# Shaping a nanobody against a TonB C-terminal domain-containing protein

The starting design was a 114-residue nanobody directed at a TonB C-terminal domain-containing protein from Burkholderiales, possibly just one domain of it. All structures here came from a model, and the effects on binding were predicted from them rather than measured.

Target: MPSAGPASTAPATDGSTAPAAAAPPARIDLPSASAAYLSNPPPPYPPLSRRLGEQGKVVVRVRIEADGTASAAEVRTSSGFERLDQAALQTVLRWKYVPGKRNGVPEAMWYLIPIQFVLE

Starting nanobody: QVQLQESGGGLVQAGGSLRLSCAASGSDFSGALMGWYRQAPGKQREFVAISFQGSEFYAGSVKGRFTISRDNAKNTVYLQMNSLEPEDTAVYYCNVQTVDDDYWGQGTQVTVSA

Co-folded model of the target and the binder:
């Protein structure tokens, strides 16, 4: 909340020191992959993983840009199977996102995405 | 400065129930991924349940029997474990992840006797 010039508080005043915690906390809106209009398909199940009965959950850490695209991804928590982990990584890099925002302005942010691979 | 305190483990007979709790402190965890993993002797750690942004994810082996919930005001995640089977015997670990950090509890033993 900007105030006009120095000392113009009411709440502005001359000779006062603004409180050390004067900046309000930034409003942070996290990115999202889930809005229906994004049409993000789940990862394809790798055929060899399906044949071998490999299942699991991977947590991917992804960098989501202000324009809603992903610029980087890395495995935070492995499913226990590299093939599943790589399928998740490739997929989240192709997804579109609602970008994160700081005080209503889009800005690049990291985001966590759990991806589960289940047979049956 | 982040601390995770797990509780609620113990010994229970098959068919019984336990409720695990994990209280996190030292940061704002409202946007965090919170959940539970378990490790039985001689086996790899495995995913059990995760709560993230209003969604819950469960391992197939526990779906329908276990329920994860959280109280963001208390930075606490819970795991209600019903219809326990001897195969659920493991050390259960609380996991709290932010985009920058990955925190693990010390583990709490759950033992299910036949």

Numbering runs sequentially along each chain and follows no antibody scheme. The nanobody lay mainly across the target's strands. Its CDR1 residue L33 rested on target V59, while framework residues Y37 and F47 and CDR2 residue I50 gathered around target K57. The rest of CDR2 met target Y111, L112, P114 and Q116, and CDR3 reached target R61, R76, T77, W110 and Y111.

Each round made substitutions in the baseline, the best nanobody so far, and was compared with it.

## Round 1: D100E

D100E, in CDR3, was expected to help. Both aspartate and glutamate formed a salt bridge with target R61, so the contacts did not explain the gain, although the longer side chain may have reached the arginine more comfortably. E100 joined the baseline.

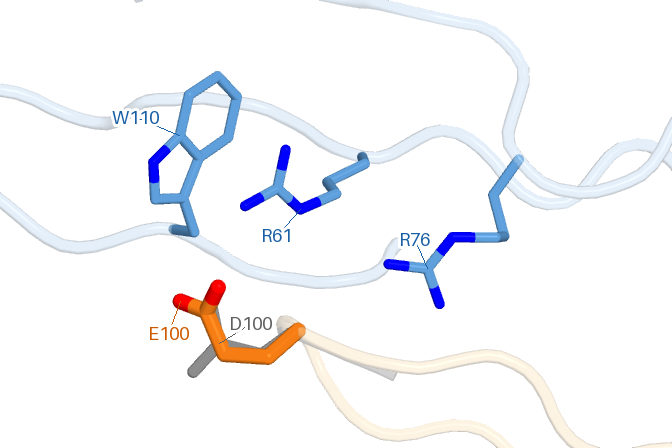
D100E near target R61, R76 and W110, with the old side chain in gray, the new one in orange and target residues in blue. Each close-up shows one of several predicted models, with close polar atoms joined by dashes; the description keeps to bonds found in a majority of the models.

## Round 2: T98F

With T98F, in CDR3, the modelled interface deteriorated. Position 98 kept its backbone hydrogen bond to target R76, but binder D101 lost its own to that arginine. The bulky ring may have disturbed the loop, and threonine stayed.

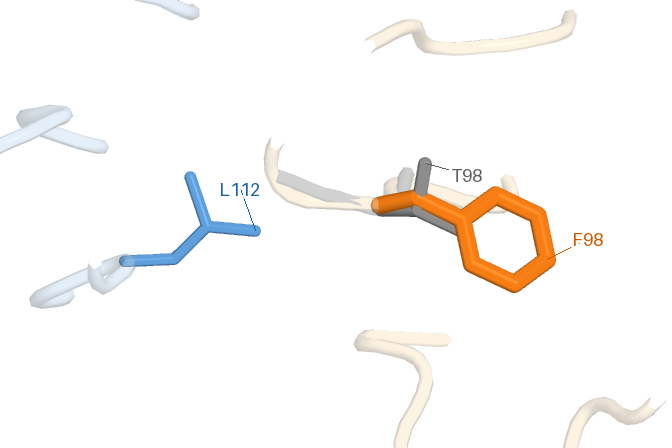
T98F beside target L112.

## Round 3: F52Q

F52Q, in CDR2, was expected to give a stronger binder. Phenylalanine had packed against target L112 and P114, whereas glutamine hydrogen-bonded to the backbone of L112. Binder L33 took up packing on both residues, while binder Q97 lost its hydrogen bond to target R76. An amide suits an exposed strand backbone, and its slimmer shape probably made room for the leucine. Q52 was carried forward.

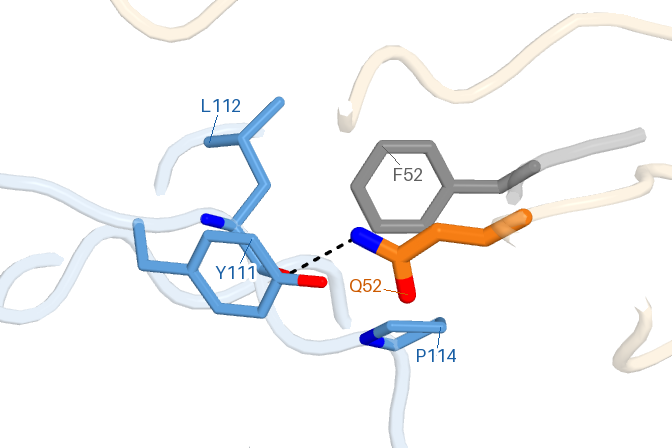
F52Q with target Y111, L112 and P114.

## Round 4: L33D/A59G

L33D/A59G made binding far less likely, by the model. No reliable pose emerged. Binder L33 had covered target V59, L112 and P114, while binder A59, in CDR2, had only grazed target Q116. A charge on that hydrophobic patch was the likelier cause, but the substitutions were not separated. Both were dropped.

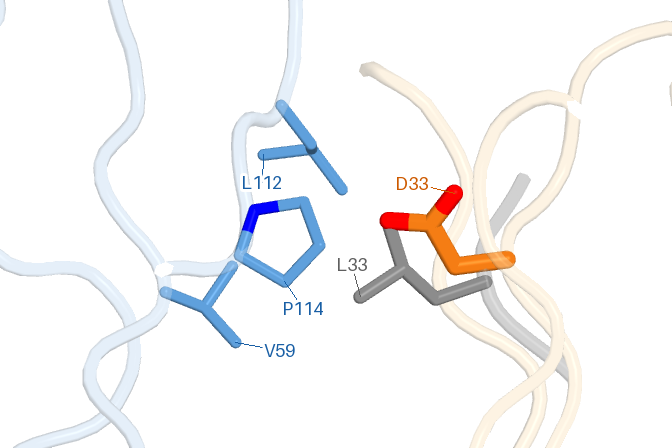
L33D near target V59, L112 and P114, with the variant laid onto the earlier pose.

## Round 5: Q97D

Q97D, in CDR3, was expected to hurt badly. Glutamine had hydrogen-bonded to target T77. Aspartate instead formed a salt bridge with target R76 and pressed against target L112, while binder L33 lost contact with target P114 and binder V99 with target Y111. The ion pair apparently could not repay the lost hydrogen bond and packing, so Q97 remained.

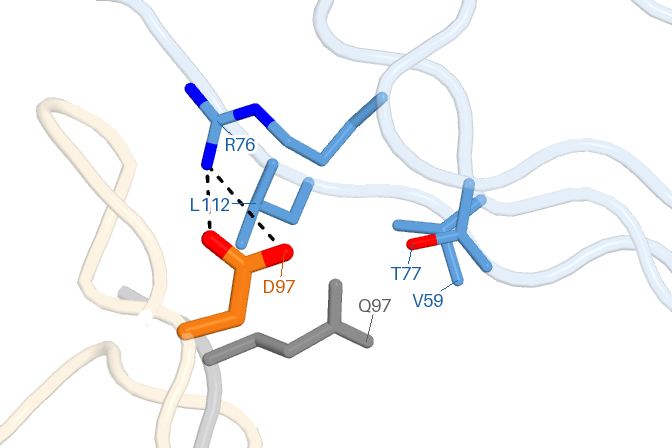
Q97D among target V59, R76, T77 and L112.

## Round 6: Q52I/Y58S

The CDR2 pair Q52I/Y58S was expected to yield a much weaker binder. Isoleucine replaced the hydrogen bond to target L112 with packing on L112 and P114, and binder L33 lost both of those contacts. Serine hardly reached target Q116, which Y58 had held through a backbone hydrogen bond. This round could not apportion the damage, and neither substitution was kept.

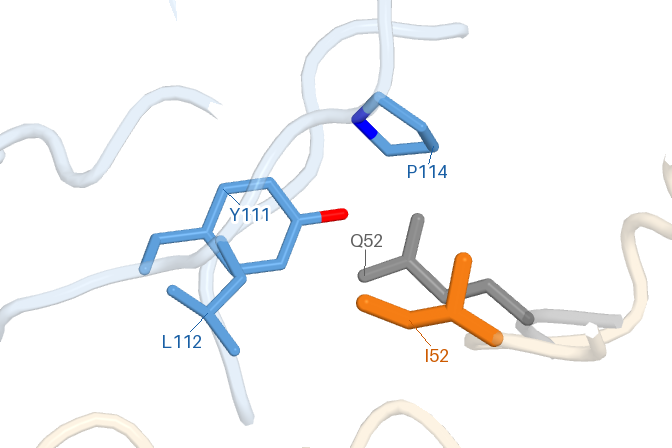
Q52I with target Y111, L112 and P114.

## Round 7: T98Q

T98Q was expected to hurt. As with phenylalanine, the backbone hydrogen bond from position 98 to target R76 survived and the one from binder D101 disappeared. An aromatic and a polar replacement thus behaved alike, suggesting that threonine's compact, branched shape suited the loop. It was retained.

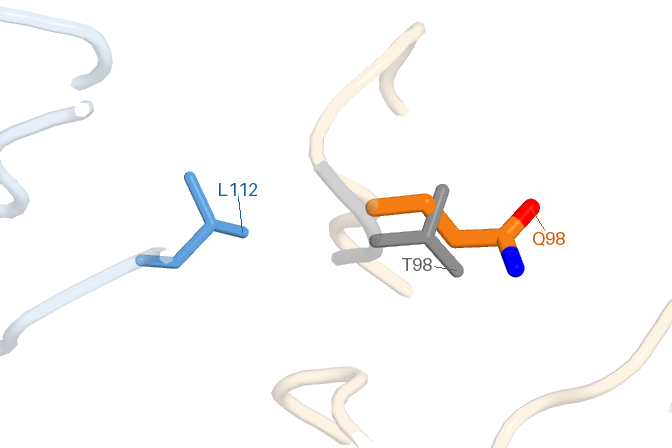
T98Q beside target L112.

## Round 8: L33I/S55R

The modelled interface improved with L33I/S55R. Isoleucine covered the same target residues as leucine, V59, L112 and P114, perhaps more snugly. In CDR2, arginine brushed target Y111 and P114, where serine had made no lasting contact. Neither could be credited alone, and both entered the baseline. Binder D101 lost its hydrogen bond to target R76 here too, so that loss was probably not the whole explanation at position 98.

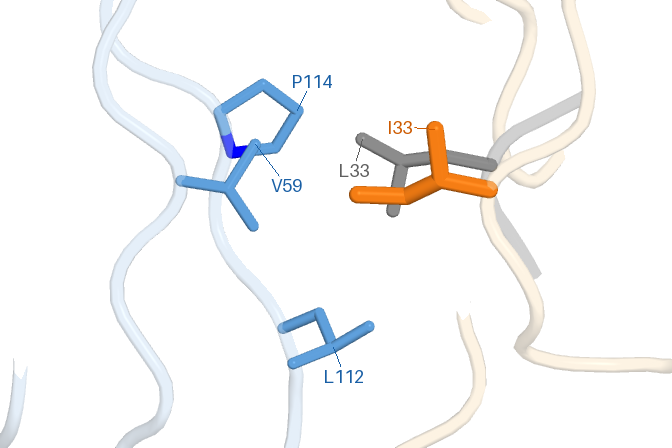
L33I against target V59, L112 and P114.

## Round 9: Q52F

Restoring phenylalanine through Q52F was expected to hurt severely. The ring packed on target Y111, L112 and P114 but gave up the hydrogen bond to the L112 backbone. Together with round 3, this suggested that satisfying the backbone was worth more than added hydrophobic contact. Glutamine stayed.

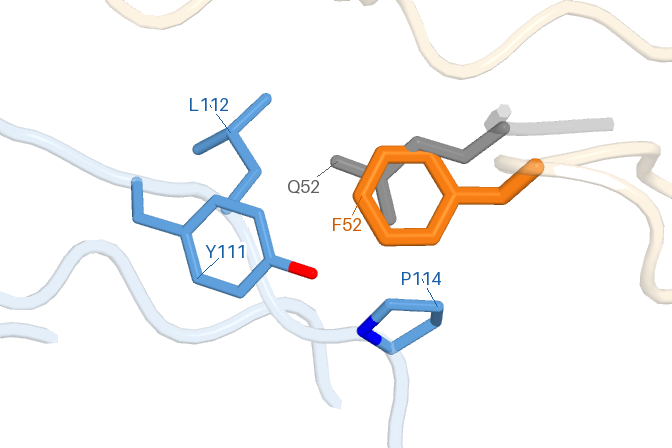
Q52F with target Y111, L112 and P114.

## Round 10: R55Q

R55Q left predicted binding about the same. Arginine's glancing contacts with target Y111 and P114 vanished, and glutamine made no lasting ones. This hinted that I33 had supplied the gain in round 8, without establishing it. The baseline kept R55.

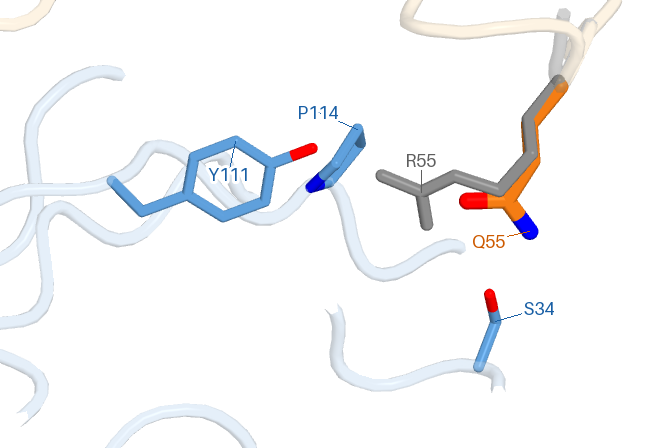
R55Q near target S34, Y111 and P114.

## Round 11: F57E

After F57E, in CDR2, the modelled interface deteriorated sharply. The ring had lain on target P114. Glutamate instead formed a salt bridge with target K57, and binder Y37 lost its hydrogen bond to that lysine. Aromatic rings stack well on proline, and the charge pair seemed a poor exchange. F57 was retained.

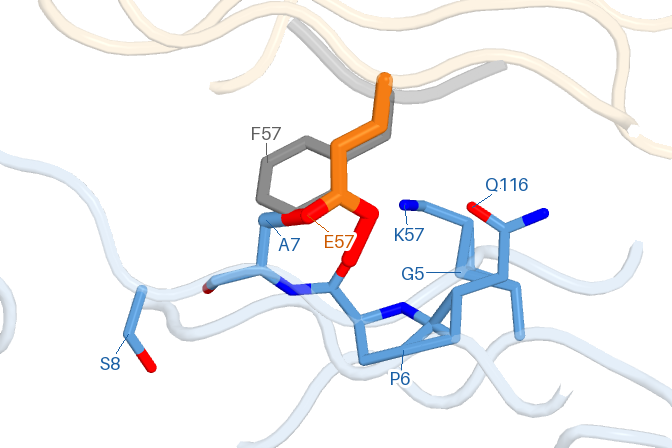
F57E with target K57, Q116 and G5 to S8, with the old binder laid onto the new pose.

## Round 12: Q97R

By the model, the Q97R variant was far less likely to bind. Arginine preserved the hydrogen bond to target T77 but brought a positive charge close to target K57, which lost its bond to binder Y37. Repulsion was a plausible cause. With either charge faring badly, position 97 appeared to suit a neutral polar residue, and glutamine remained.

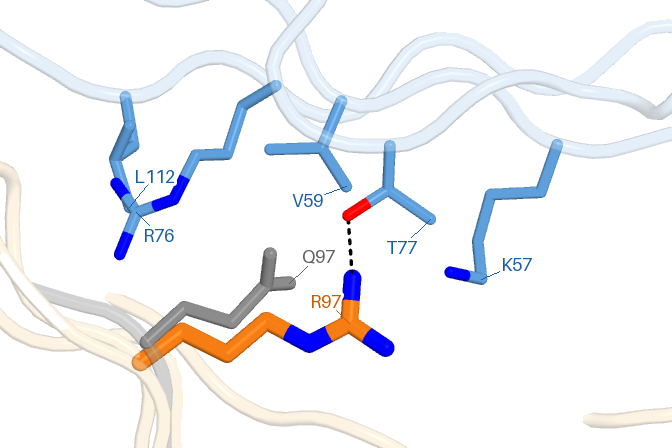
Q97R among target K57, V59, R76, T77 and L112.

## Round 13: A59N

A59N was expected to make little difference. Alanine had no persistent target contact in this baseline, and asparagine only skimmed target Q116, consistent with a position on the rim. It was not adopted.

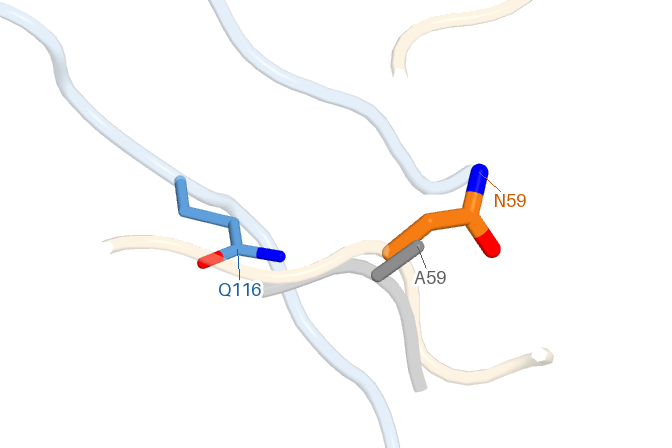
A59N near target Q116.

## Round 14: Q52F/V99A

Q52F/V99A was expected to be a far weaker binder. The model could not place it with confidence. Binder Q52 had bonded to the target L112 backbone, while binder V99, in CDR3, had packed on target W110, Y111 and L112 and made backbone hydrogen bonds to target R61 and R76. Since Q52F alone had been very damaging, the cost of trimming the valine remained unknown. Both were discarded.

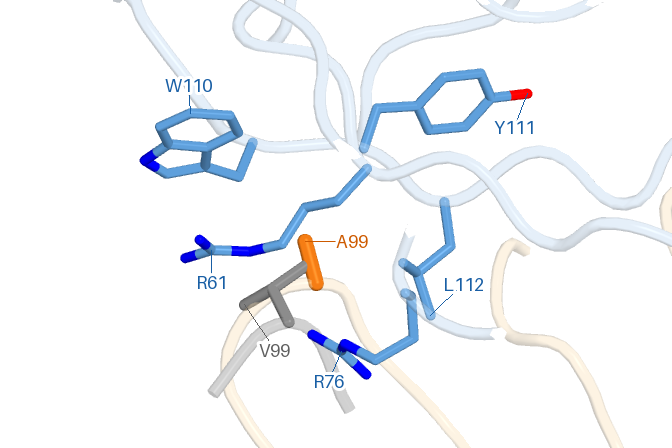
V99A with target R61, R76, W110, Y111 and L112.

## Round 15: R55F/T98A

R55F/T98A was expected to hurt greatly. Again no dependable pose was found. Binder R55 had only brushed the target, whereas T98 had held target R76 through its backbone. Earlier sensitivity at position 98 made the alanine suspect, but an effect of phenylalanine at 55 could not be excluded. The baseline stood.

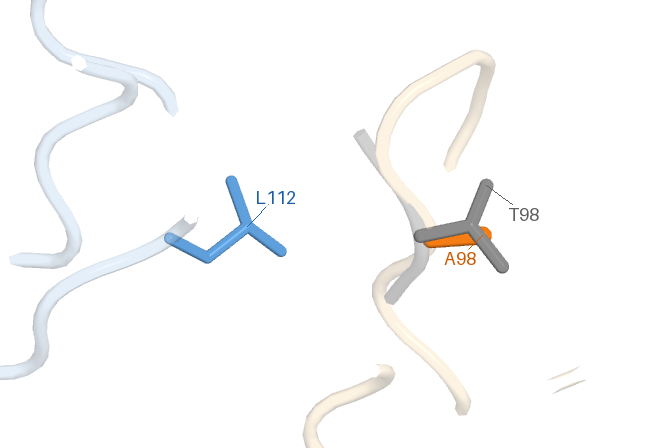
T98A near target L112, with the variant laid onto the earlier pose.

## Round 16: S30T

With S30T, in CDR1, the nanobody was about as likely to bind as before, by the model. Threonine packed on target L30, which serine had just grazed, but the extra methyl group apparently added little at this peripheral loop. Serine stayed.

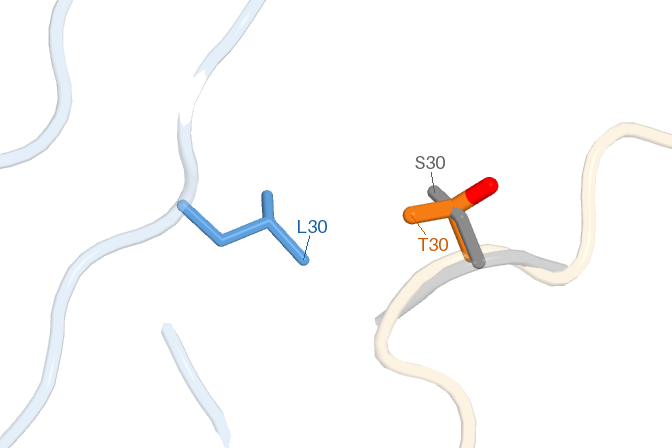
S30T beside target L30.

## Round 17: A59D

A59D neither helped nor hurt appreciably in the prediction. Like asparagine, aspartate made only a passing contact with target Q116, where alanine had none that lasted. The position seemed exposed enough to tolerate a charge, and alanine was kept.

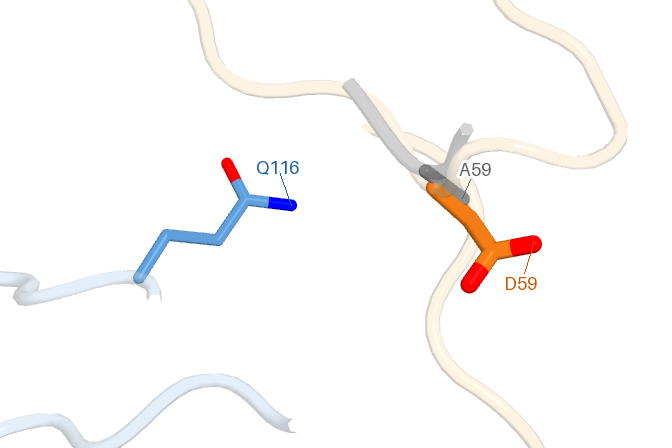
A59D near target Q116.

## Round 18: Y58S

Y58S left the modelled interface about as favorable as before. Serine kept the backbone hydrogen bond to target Q116, which evidently did not need the ring. This pointed to Q52I as the main problem in round 6, although the baseline had since changed. Y58 remained.

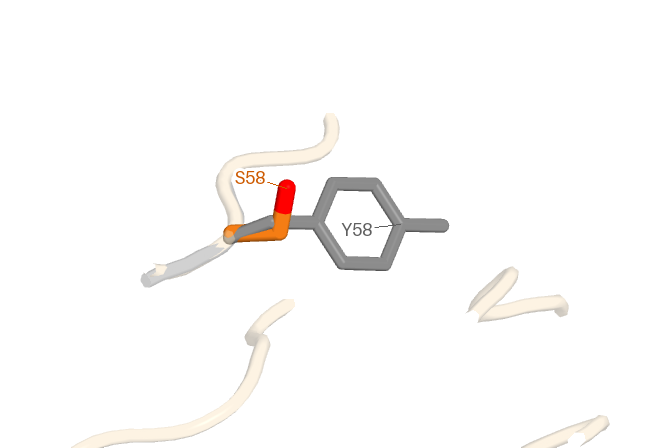
Y58S, with no target residue close enough to be drawn.

## The resulting design

The best design was the baseline from round 8, carrying L33I/F52Q/S55R/D100E. It was expected to be a much stronger binder than the starting nanobody, and its interface was modelled with confidence.

Final nanobody: QVQLQESGGGLVQAGGSLRLSCAASGSDFSGAIMGWYRQAPGKQREFVAISQQGREFYAGSVKGRFTISRDNAKNTVYLQMNSLEPEDTAVYYCNVQTVEDDYWGQGTQVTVSA

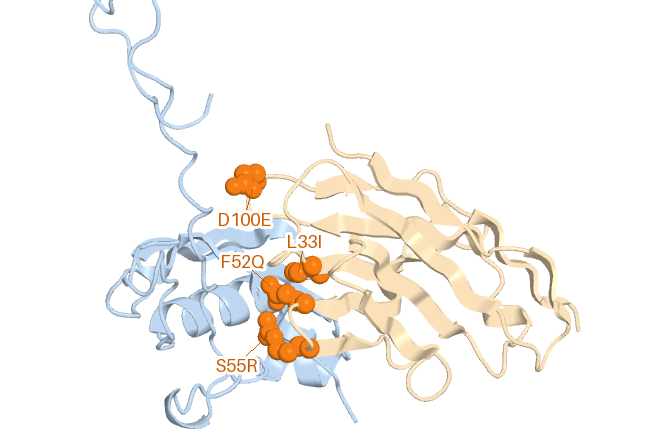
The final complex, with the target in pale blue, the binder in pale orange and side chains that differ from the start as orange spheres.

## What this target wants from a binder

The predictions favored an aliphatic residue at binder position 33 covering target V59, L112 and P114, with glutamine at 52 bonding to the L112 backbone and an aromatic ring at 57 on P114. Binder Y37, F47 and I50 surrounded target K57 and Q53 met target Y111, though none was varied.

In CDR3, the predictions favored neutral glutamine at 97 for target T77 and threonine at 98, whose backbone held target R76. Binder V99 supplied further backbone bonds and packing on target W110 to L112. Glutamate was preferred to aspartate at 100, although its salt bridge was not among the final design's main contacts. Binder positions 30, 55, 58 and 59 tolerated the single substitutions tried.

The features to avoid, by the model, were hydrophobic side chains at 52, larger ones at 98, either charge at 97, and a negative charge at 57 and probably 33. New salt bridges to this target's basic residues did not pay when they came at the expense of existing packing and hydrogen bonds.